# Shaping a minibinder against a Slackia toxin

The starting design is an 88-residue helical minibinder that lays its third helix across strands and a helix of its target, a toxin from Slackia. All structures and outcomes here are computational predictions, and none comes from an assay.

Target sequence: MAKHKDKGRFRLIRGEKIPNEYLEDSKIRFEYDPRKSNQDMEKHGIDFEEAQALWGDPRKLEMHSEYKGEYRFAVIGNLSDGLWVAIATYRGEIVRIISVRKAARKEVAFYDREIYRIGI

Starting binder: MEEEFLELHREEAAEVGIEERTLREVIRSVASVVGEYPDLSEEVRREVVLRGIDVAWMLYIMGVKDPEELAEVAAEHARKRLEEERRQ

This is the structural model for those sequences.
């Protein structure tokens, strides 16, 4: 139990390796600021309702950080038109989506190395 | 080379708001860790430094802005990775 809370300040989690205990409450609840969702829709072509589908991508990559008492994470995953990044935090058991955008080239390269394990 | 890594990342880092001095601090901290492992090939050394930049980048987009903290966490990640490889 305690070792799951003491994962350091940066953790990487592949979708297929998420422990079943974290998935027991598989009905993920989301919240967000509607104004931020509208802003990101205007800028990037996706709102935070559509972005929730990232959590259902079995090949998503989650990066988690706990820093100065705040827990934050990023989800990089596939939607119909490519790879996207969502930034989120937790409010209790609720996932609060903070921002969503297309993955930058460096983030795509990072994802490719982590998910597909491109050998050298 | 620190300058080579800076050049690789300069344009994209500027677009996200990552300052050049932050990248330098991250690179130097990771390179210091790499230097503790004398038997690494040059290719592995470069890969570990690039990975440290990746870690700092992802932390930055998640809200970690302090250059010293980014560098510290990136170096910590590099050390853990190198220790794991040494055991194999």
């Amino acid at each position: 139990m305690a070792k799951h809370k003491d994962k350091g300040r940066f953790r990487l989690i592949r979708g297929e390796k998420i422990p079943n205990e974290y998935l027991e409450d598989s009905k993920i609840r989301f919240e967000y600021d509607p104004r931020k969702s509208n802003q990101d829709m205007e800028k990037h072509g996706i709102d935070f309702e559509e972005a929730q589908a990232l959590w259902g991508d079995p090949r998503k990559l989650e990066m988690h950080s706990e820093y100065k008492g705040e827990y934050r994470f990023a989800v990089i995953g596939n939607l119909s038109d490519g790879l996207w990044v969502a930034i989120a935090t937790y409010r209790g058991e609720i996932v609060r989506i903070i921002s969503v955008r297309k993955a930058a080239r460096k983030e795509v390269a990072f994802y490719d190395r982590e998910i597909y394990r491109i050998g050298i | 080379m620190e300058e080579e890594f800076l050049e690789l990342h300069r344009e994209e880092a500027a677009e996200v708001g990552i300052e050049e001095r932050t990248l330098r601090e991250v690179i130097r901290s990771v390179a210091s860790v790499v230097g503790e492992y004398p038997d690494l090939s040059e290719e592995v050394r470069r890969e570990v430094v690039l990975r440290g930049i990746d870690v700092a980048w992802m932390l930055y987009i998640m809200g970690v802005k302090d250059p010293e903290e980014l560098a510290e966490v990136a170096a910590e990640h590099a050390r853990k990775r190198l220790e794991e490889e040494r055991r194999q």

Binder Met58 and Met62 sit at the centre, both against target Phe10 and Met63. Around them, binder Asp54 forms salt bridges with target Lys106 and Arg113, while glutamates on the fourth helix pair with target Arg9.

## 1. Trp57Ser and Met62Glu

Would the Trp57Ser, Met62Glu mutant be a stronger or weaker candidate? Far weaker than the start, the prediction says.

Trp57 rests on target Lys106 and hydrogen-bonds to Glu107, while Met62 nestles among the target's strands. The mutant cannot be reliably placed. Losing a large ring and burying a charge could each be responsible.

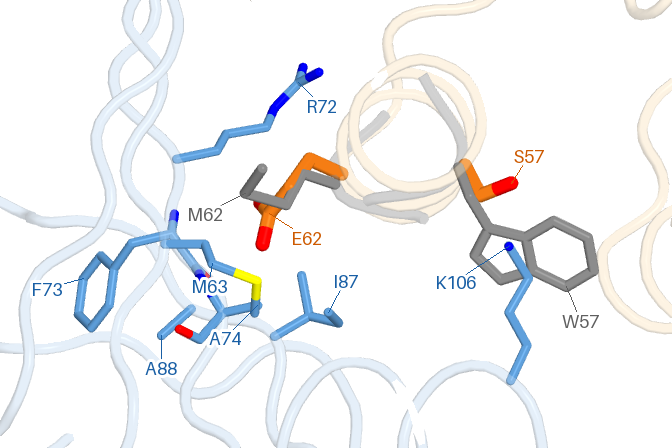
Met62Glu and Trp57Ser overlaid on the earlier pose, with old side chains gray, new ones orange and target residues, including Met63, Phe73 and Lys106, blue. Each close-up shows one of several predicted models, with close polar atoms joined by dashes; a bond that most other predictions lack is treated as absent in the text.

## 2. Glu12Lys and Arg51Lys

Suppose Glu12Lys and Arg51Lys are swapped in: is that an upgrade? No, a large predicted downgrade.

In the current lead, still the starting design, Glu12 grazes target Arg105 and Lys106, and Arg51 pairs with target Glu114. The mutant finds no convincing placement. Lys12 may be repelled by those positive neighbours, though its effect is not isolated.

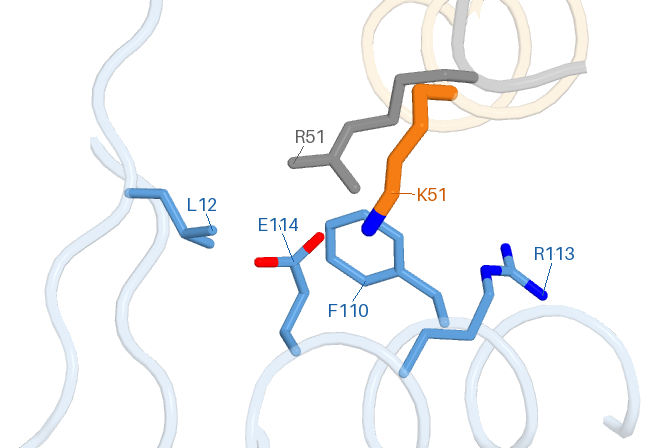
Arg51Lys overlaid on the earlier pose, near target Phe110, Arg113 and Glu114.

## 3. Glu12Asn and Asp66Glu

What is expected of Glu12Asn with Asp66Glu? Binding is likely impaired relative to the current lead.

Asn12 settles against target Lys106, while position 66 loses its faint touch on target Tyr67. The binder shifts and gains some contacts, but its His9 and Arg51 release target Lys106 and Glu114, which may outweigh them.

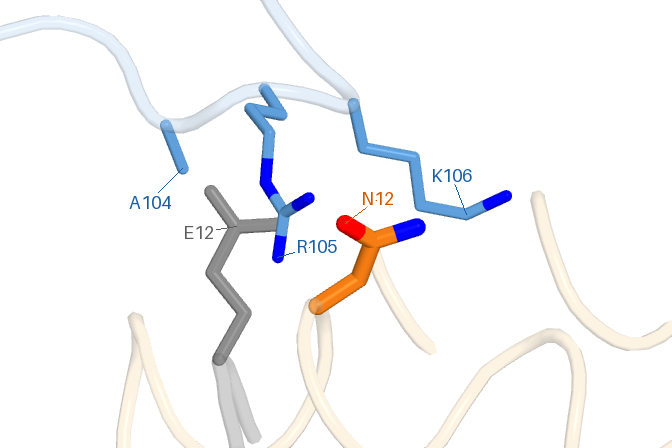
Glu12Asn beside target Ala104, Arg105 and Lys106.

## 4. Glu12Gln, Ile61Val and Glu76Gln

With Glu12Gln, Ile61Val and Glu76Gln, is binding predicted to drop? Yes, it is.

Gln12 gains a hydrogen bond to the backbone of target Lys106, and Val61 still reaches target Ile87. However, neutral Gln76 gives up the salt bridge to target Arg9, and binder Met58 leaves target Phe10. Either loss could matter.

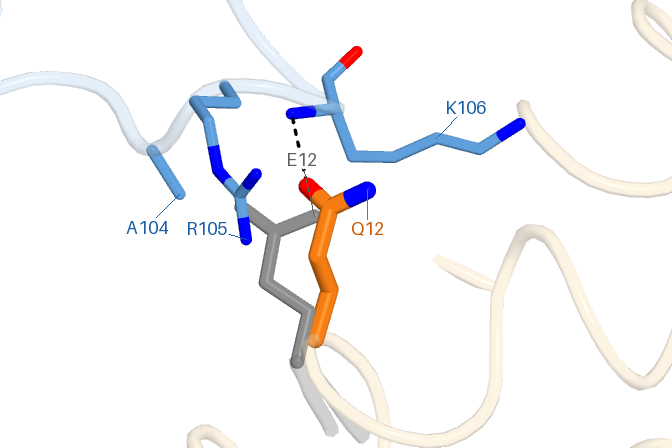
Glu12Gln beside target Ala104, Arg105 and Lys106.

## 5. Glu12Trp, Leu59Pro and Glu76Asp

Is the Glu12Trp, Leu59Pro, Glu76Asp mutant an improvement or a regression? A severe regression, as modelled.

Leu59 ordinarily leans on target Phe10 and Glu76 pairs with target Arg9, but no dependable complex emerges here. Proline lacks the backbone hydrogen a helix needs, making it a natural suspect among the three mutations.

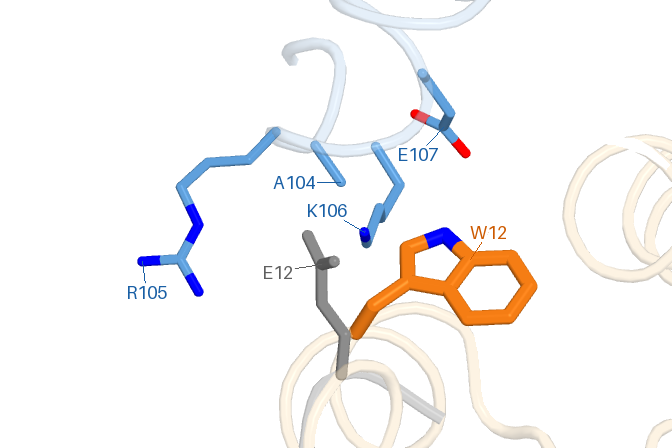
Glu12Trp with target Arg105, Lys106 and Glu107.

## 6. Glu12Leu, Arg51Leu and Asp54Tyr

What do Glu12Leu, Arg51Leu and Asp54Tyr do to binding? They are predicted to impair it greatly.

Leu12 meets target Lys106 and Tyr54 stays against target Phe110, but the salt bridges from positions 51 and 54 vanish and the binder shifts. Uncharged side chains seem a poor trade along this highly charged target helix.

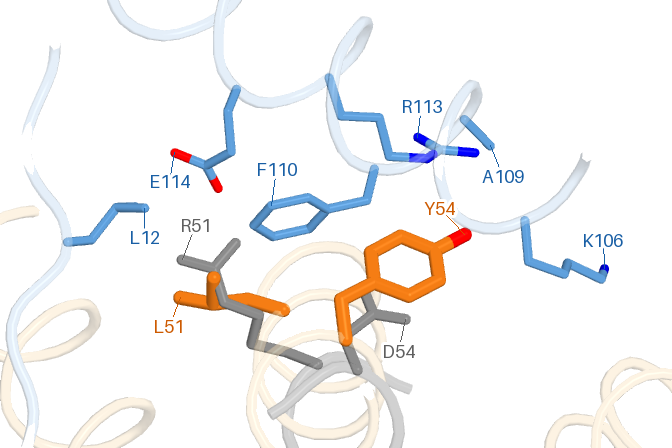
Asp54Tyr and Arg51Leu with target Lys106, Phe110, Arg113 and Glu114.

## 7. Met58Phe

Would Met58Phe make a stronger or weaker candidate? Stronger, by prediction, and it becomes the current lead.

Phe58 keeps methionine's contacts with target Phe10, Met63, Glu107 and Phe110, and also reaches Ile76. The broad, rigid ring probably fills this mostly hydrophobic hollow better. Binder Glu69 also gains polar contacts with target Tyr67 and Lys68.

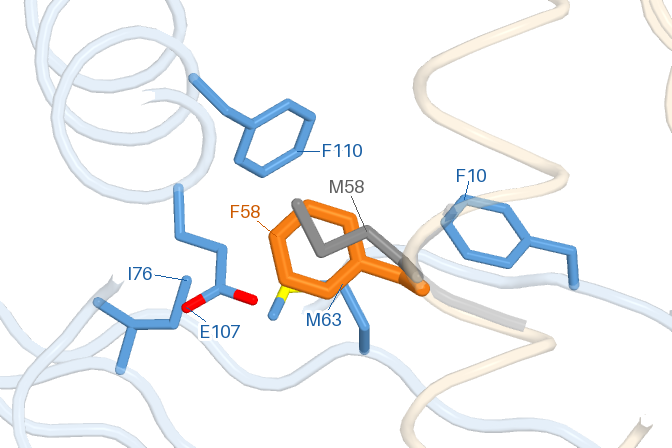
Met58Phe among target Phe10, Met63, Ile76, Glu107 and Phe110.

## 8. Glu47Asp

Would swapping in Glu47Asp be an upgrade? No, more of a wash in the prediction, so it is not kept.

Glu47 has no lasting partner, and Asp47 only brushes target Arg117. Shortening a peripheral side chain while keeping its charge apparently matters little.

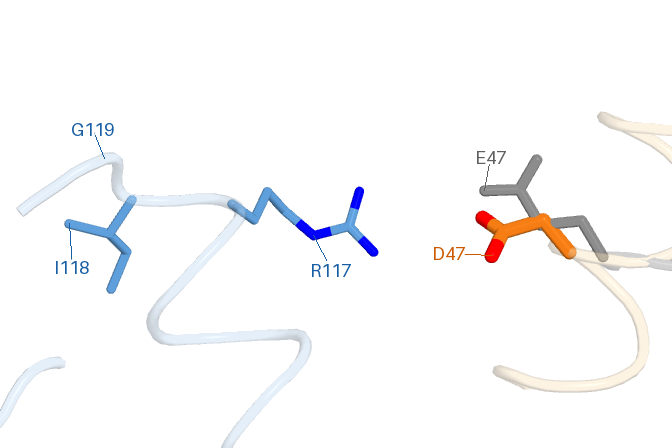
Glu47Asp near target Arg117 and Ile118.

## 9. Phe58Met, Ile61Val and His77Phe

What binding outcome is expected from Phe58Met, Ile61Val and His77Phe? Likely poorer than the current lead's.

Met58 lacks the ring's contacts with target Phe10 and Ile76, Val61 slips off target Ile87, and Phe77 merely skims target Leu12. Thinner central packing is a plausible cause, consistent with Met58Phe alone.

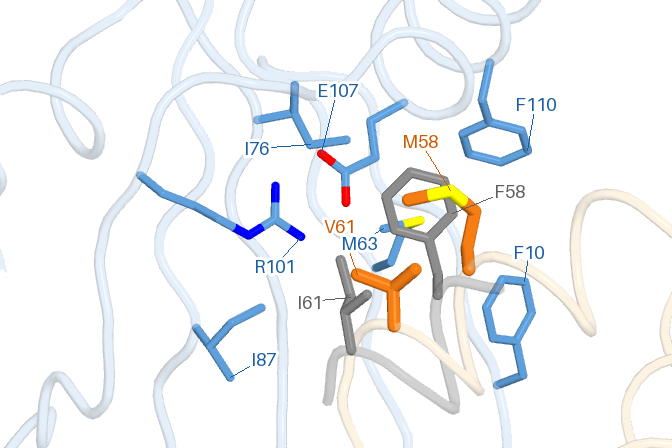
Phe58Met and Ile61Val with target Phe10, Met63, Ile76 and Ile87.

## 10. Arg51Phe, Glu72Arg and Val73Phe

If Arg51Phe, Glu72Arg and Val73Phe are introduced, is binding predicted to drop? No, it is predicted to rise, and all three join the current lead.

Where Val73 grazes target Phe10, Phe73 lies against target Tyr67, a suitable aromatic partner. Phe51 lightly touches target Glu114, replacing an arginine that by now has no stable partner, and position 72 stays unengaged. Binder Glu12 and His77 gain hydrogen bonds to the target's backbone. No one mutation can claim the benefit.

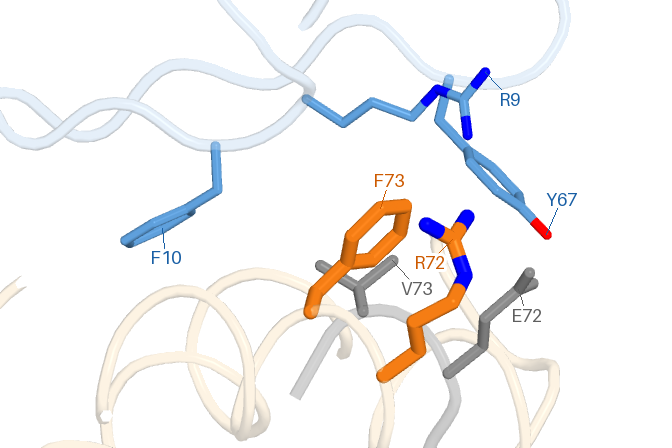
Val73Phe and Glu72Arg near target Arg9, Phe10 and Tyr67.

## 11. Phe51Ala

Is Phe51Ala an improvement or a regression? A large regression in predicted binding.

Losing a slight touch on target Glu114 hardly explains this. Binder His77 also leaves target Phe10, and binder Arg81 loses its salt bridge to Glu114, so the ring may help position the fourth helix.

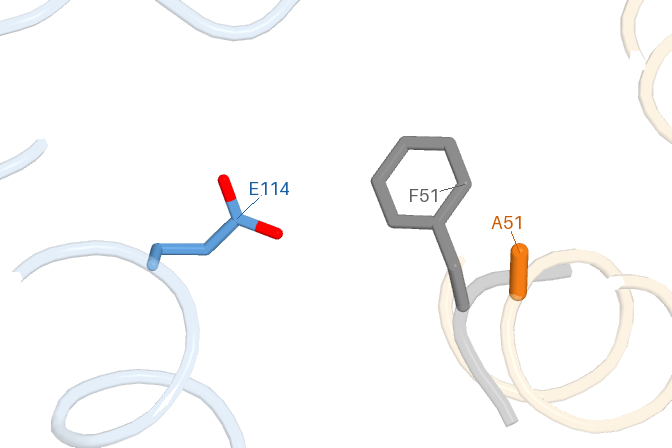
Phe51Ala beside target Glu114.

## 12. Glu12Phe, Phe51Leu and Ile61Arg

How do Glu12Phe, Phe51Leu and Ile61Arg affect binding? They impair it sharply, as computed.

Phe12 cannot make glutamate's hydrogen bonds to the backbone of target Arg105 and Lys106, and Leu51 makes only glancing contacts. Arg61 trades packing against target Ile87 for a salt bridge with target Glu107, but approaches the target's like-charged Arg101. Any of the three could contribute.

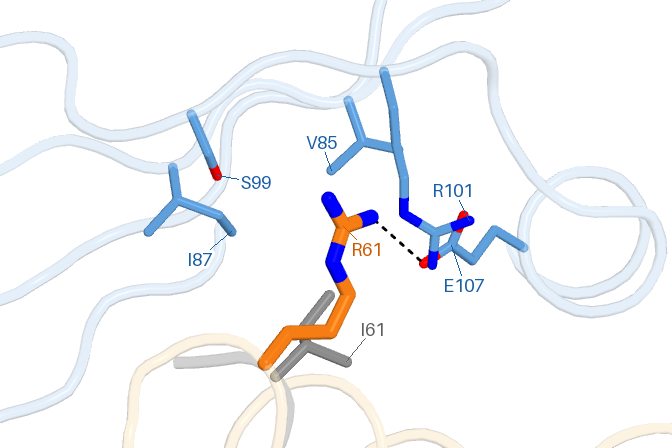
Ile61Arg among target Ile87, Arg101 and Glu107.

## 13. Phe51Met

Would the Phe51Met mutant bind more strongly or more weakly? Far more weakly, the model suggests.

Met51 loses the light touch on target Glu114, and the binder shifts, breaking its Arg81 salt bridge and Glu12 hydrogen bonds. With alanine also faring badly, the ring's shape seems to matter beyond hydrophobicity alone.

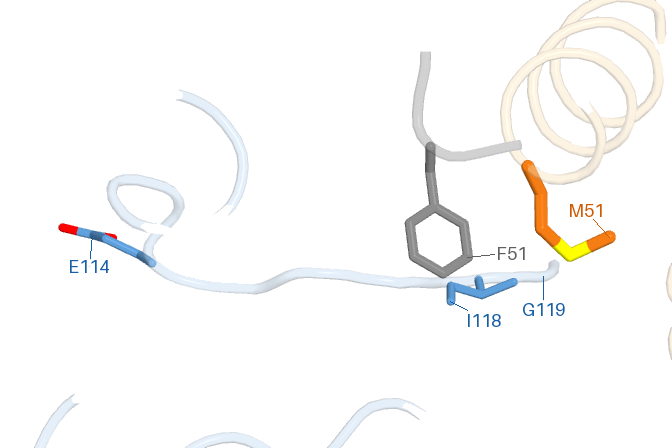
Phe51Met near target Glu114 and Ile118.

## 14. Arg81Tyr

Suppose Arg81Tyr goes in: would that be an upgrade? No, a steep downgrade is predicted.

Arg81 pairs with target Glu114 and lies along target Arg117, whereas Tyr81 holds neither. The binder moves, and its distant His9 and Glu12 lose hydrogen bonds. The charge pair may anchor this end of the interface.

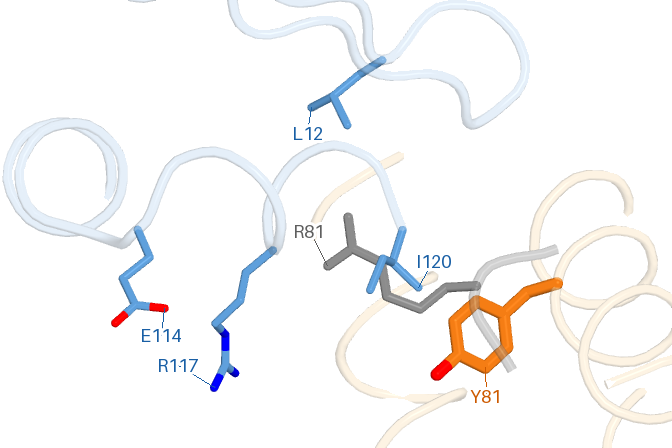
Arg81Tyr with target Leu12, Glu114 and Arg117.

## 15. Glu47Tyr, Glu69His and Glu85Lys

What should we expect from Glu47Tyr, Glu69His and Glu85Lys? Predicted binding falls far below the current lead's.

Tyr47 reaches target Ile120 and His69 adds a hydrogen bond to target Tyr67, but Lys85 forfeits the salt bridge to target Arg117. The binder shifts and its Glu12 loses its hydrogen bonds. Charge reversal at 85 is one possible cause.

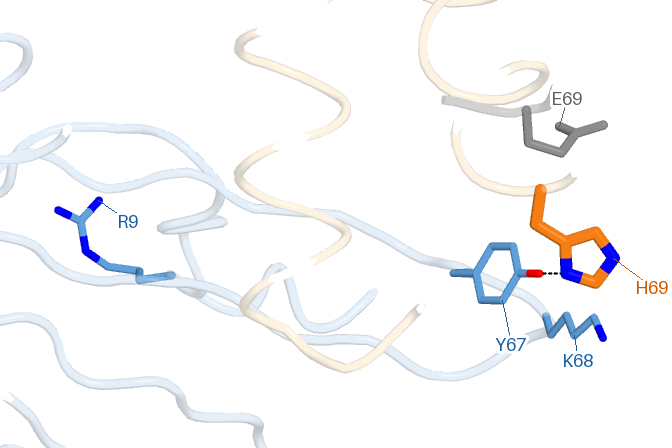
Glu69His near target Arg9, Tyr67 and Lys68.

## 16. Leu50Ile

Is binding predicted to drop with Leu50Ile? No, it should stay about level, and the current lead stands.

Both isomers only skim target Lys106 and Arg113, so moving the side chain's branch point seems to have little consequence.

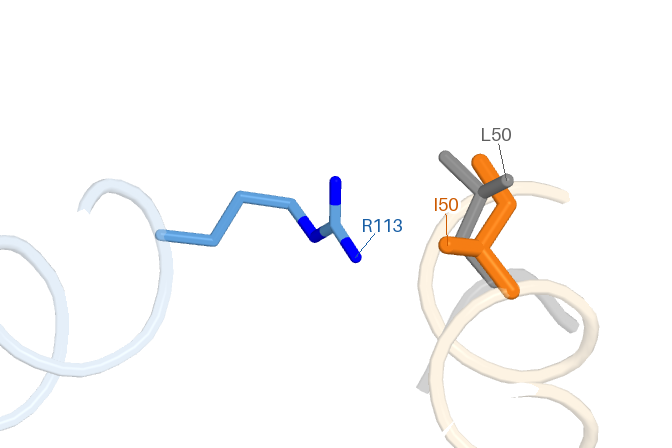
Leu50Ile beside target Arg113.

## 17. Met62Leu and Glu85His

Is Met62Leu with Glu85His an improvement or a regression? A predicted improvement, and both mutations are kept.

Leu62 retains target Ser65, Arg72, Phe73 and Ala74, exchanging Met63 for Ile87. His85 reduces the salt bridge with target Arg117 to a faint touch. A better fit of branched leucine against the strands is plausible, but neither mutation is tried alone.

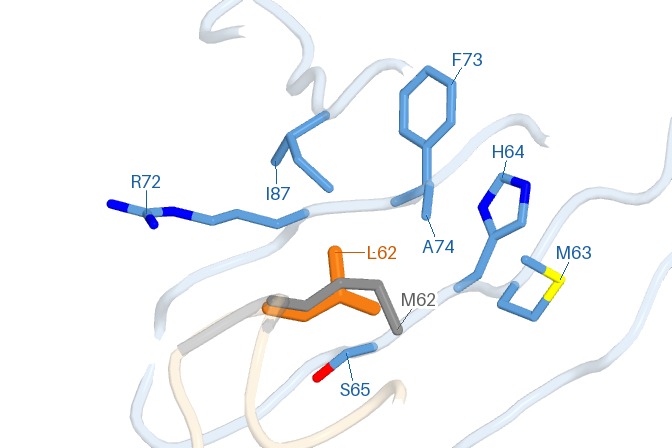
Met62Leu among target Met63, Ser65, Phe73, Ala74 and Ile87.

## What this target wants

The best design carries Arg51Phe, Met58Phe, Met62Leu, Glu72Arg, Val73Phe and Glu85His. Its interface is confidently modelled, and it is predicted to bind far better than the start.

Final binder: MEEEFLELHREEAAEVGIEERTLREVIRSVASVVGEYPDLSEEVRREVVLFGIDVAWFLYILGVKDPEELARFAAEHARKRLEEHRRQ

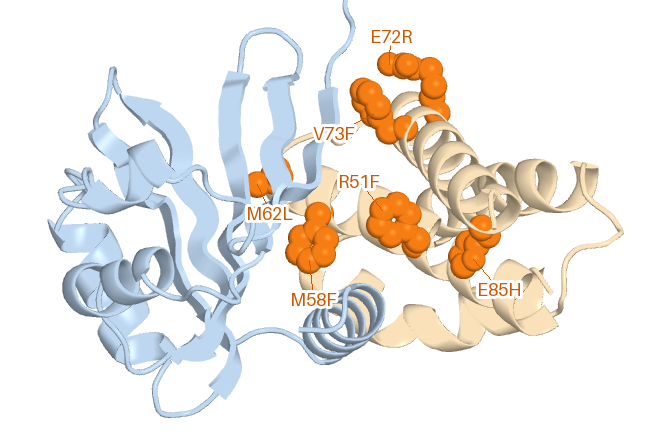
The final complex, with the target pale blue, the binder pale orange and side chains that differ from the start as orange spheres.

The predictions favor a hydrophobic face on the binder's third helix. Phe58, supported by a single mutation, sits between target Met63 and Phe110. Binder Val55 and Leu59 cover target Phe10, Ile61 and Leu62 meet target Ile87, and Trp57 lies over target Lys106 and Glu107. They also favor phenylalanine at binder position 51, despite its scant contact, and a combination that sets Phe73 against target Tyr67.

Around that core, they favor complementary charges: binder Glu12 at target Arg105, binder Asp54 at target Lys106 and Arg113, and binder Arg81 at target Glu114. They argue against replacing Phe51 or Arg81 and, less certainly because those mutations come in groups, against charges at 61 or 62, proline in the third helix, and trading salt bridges for bulk along the target's charged helix.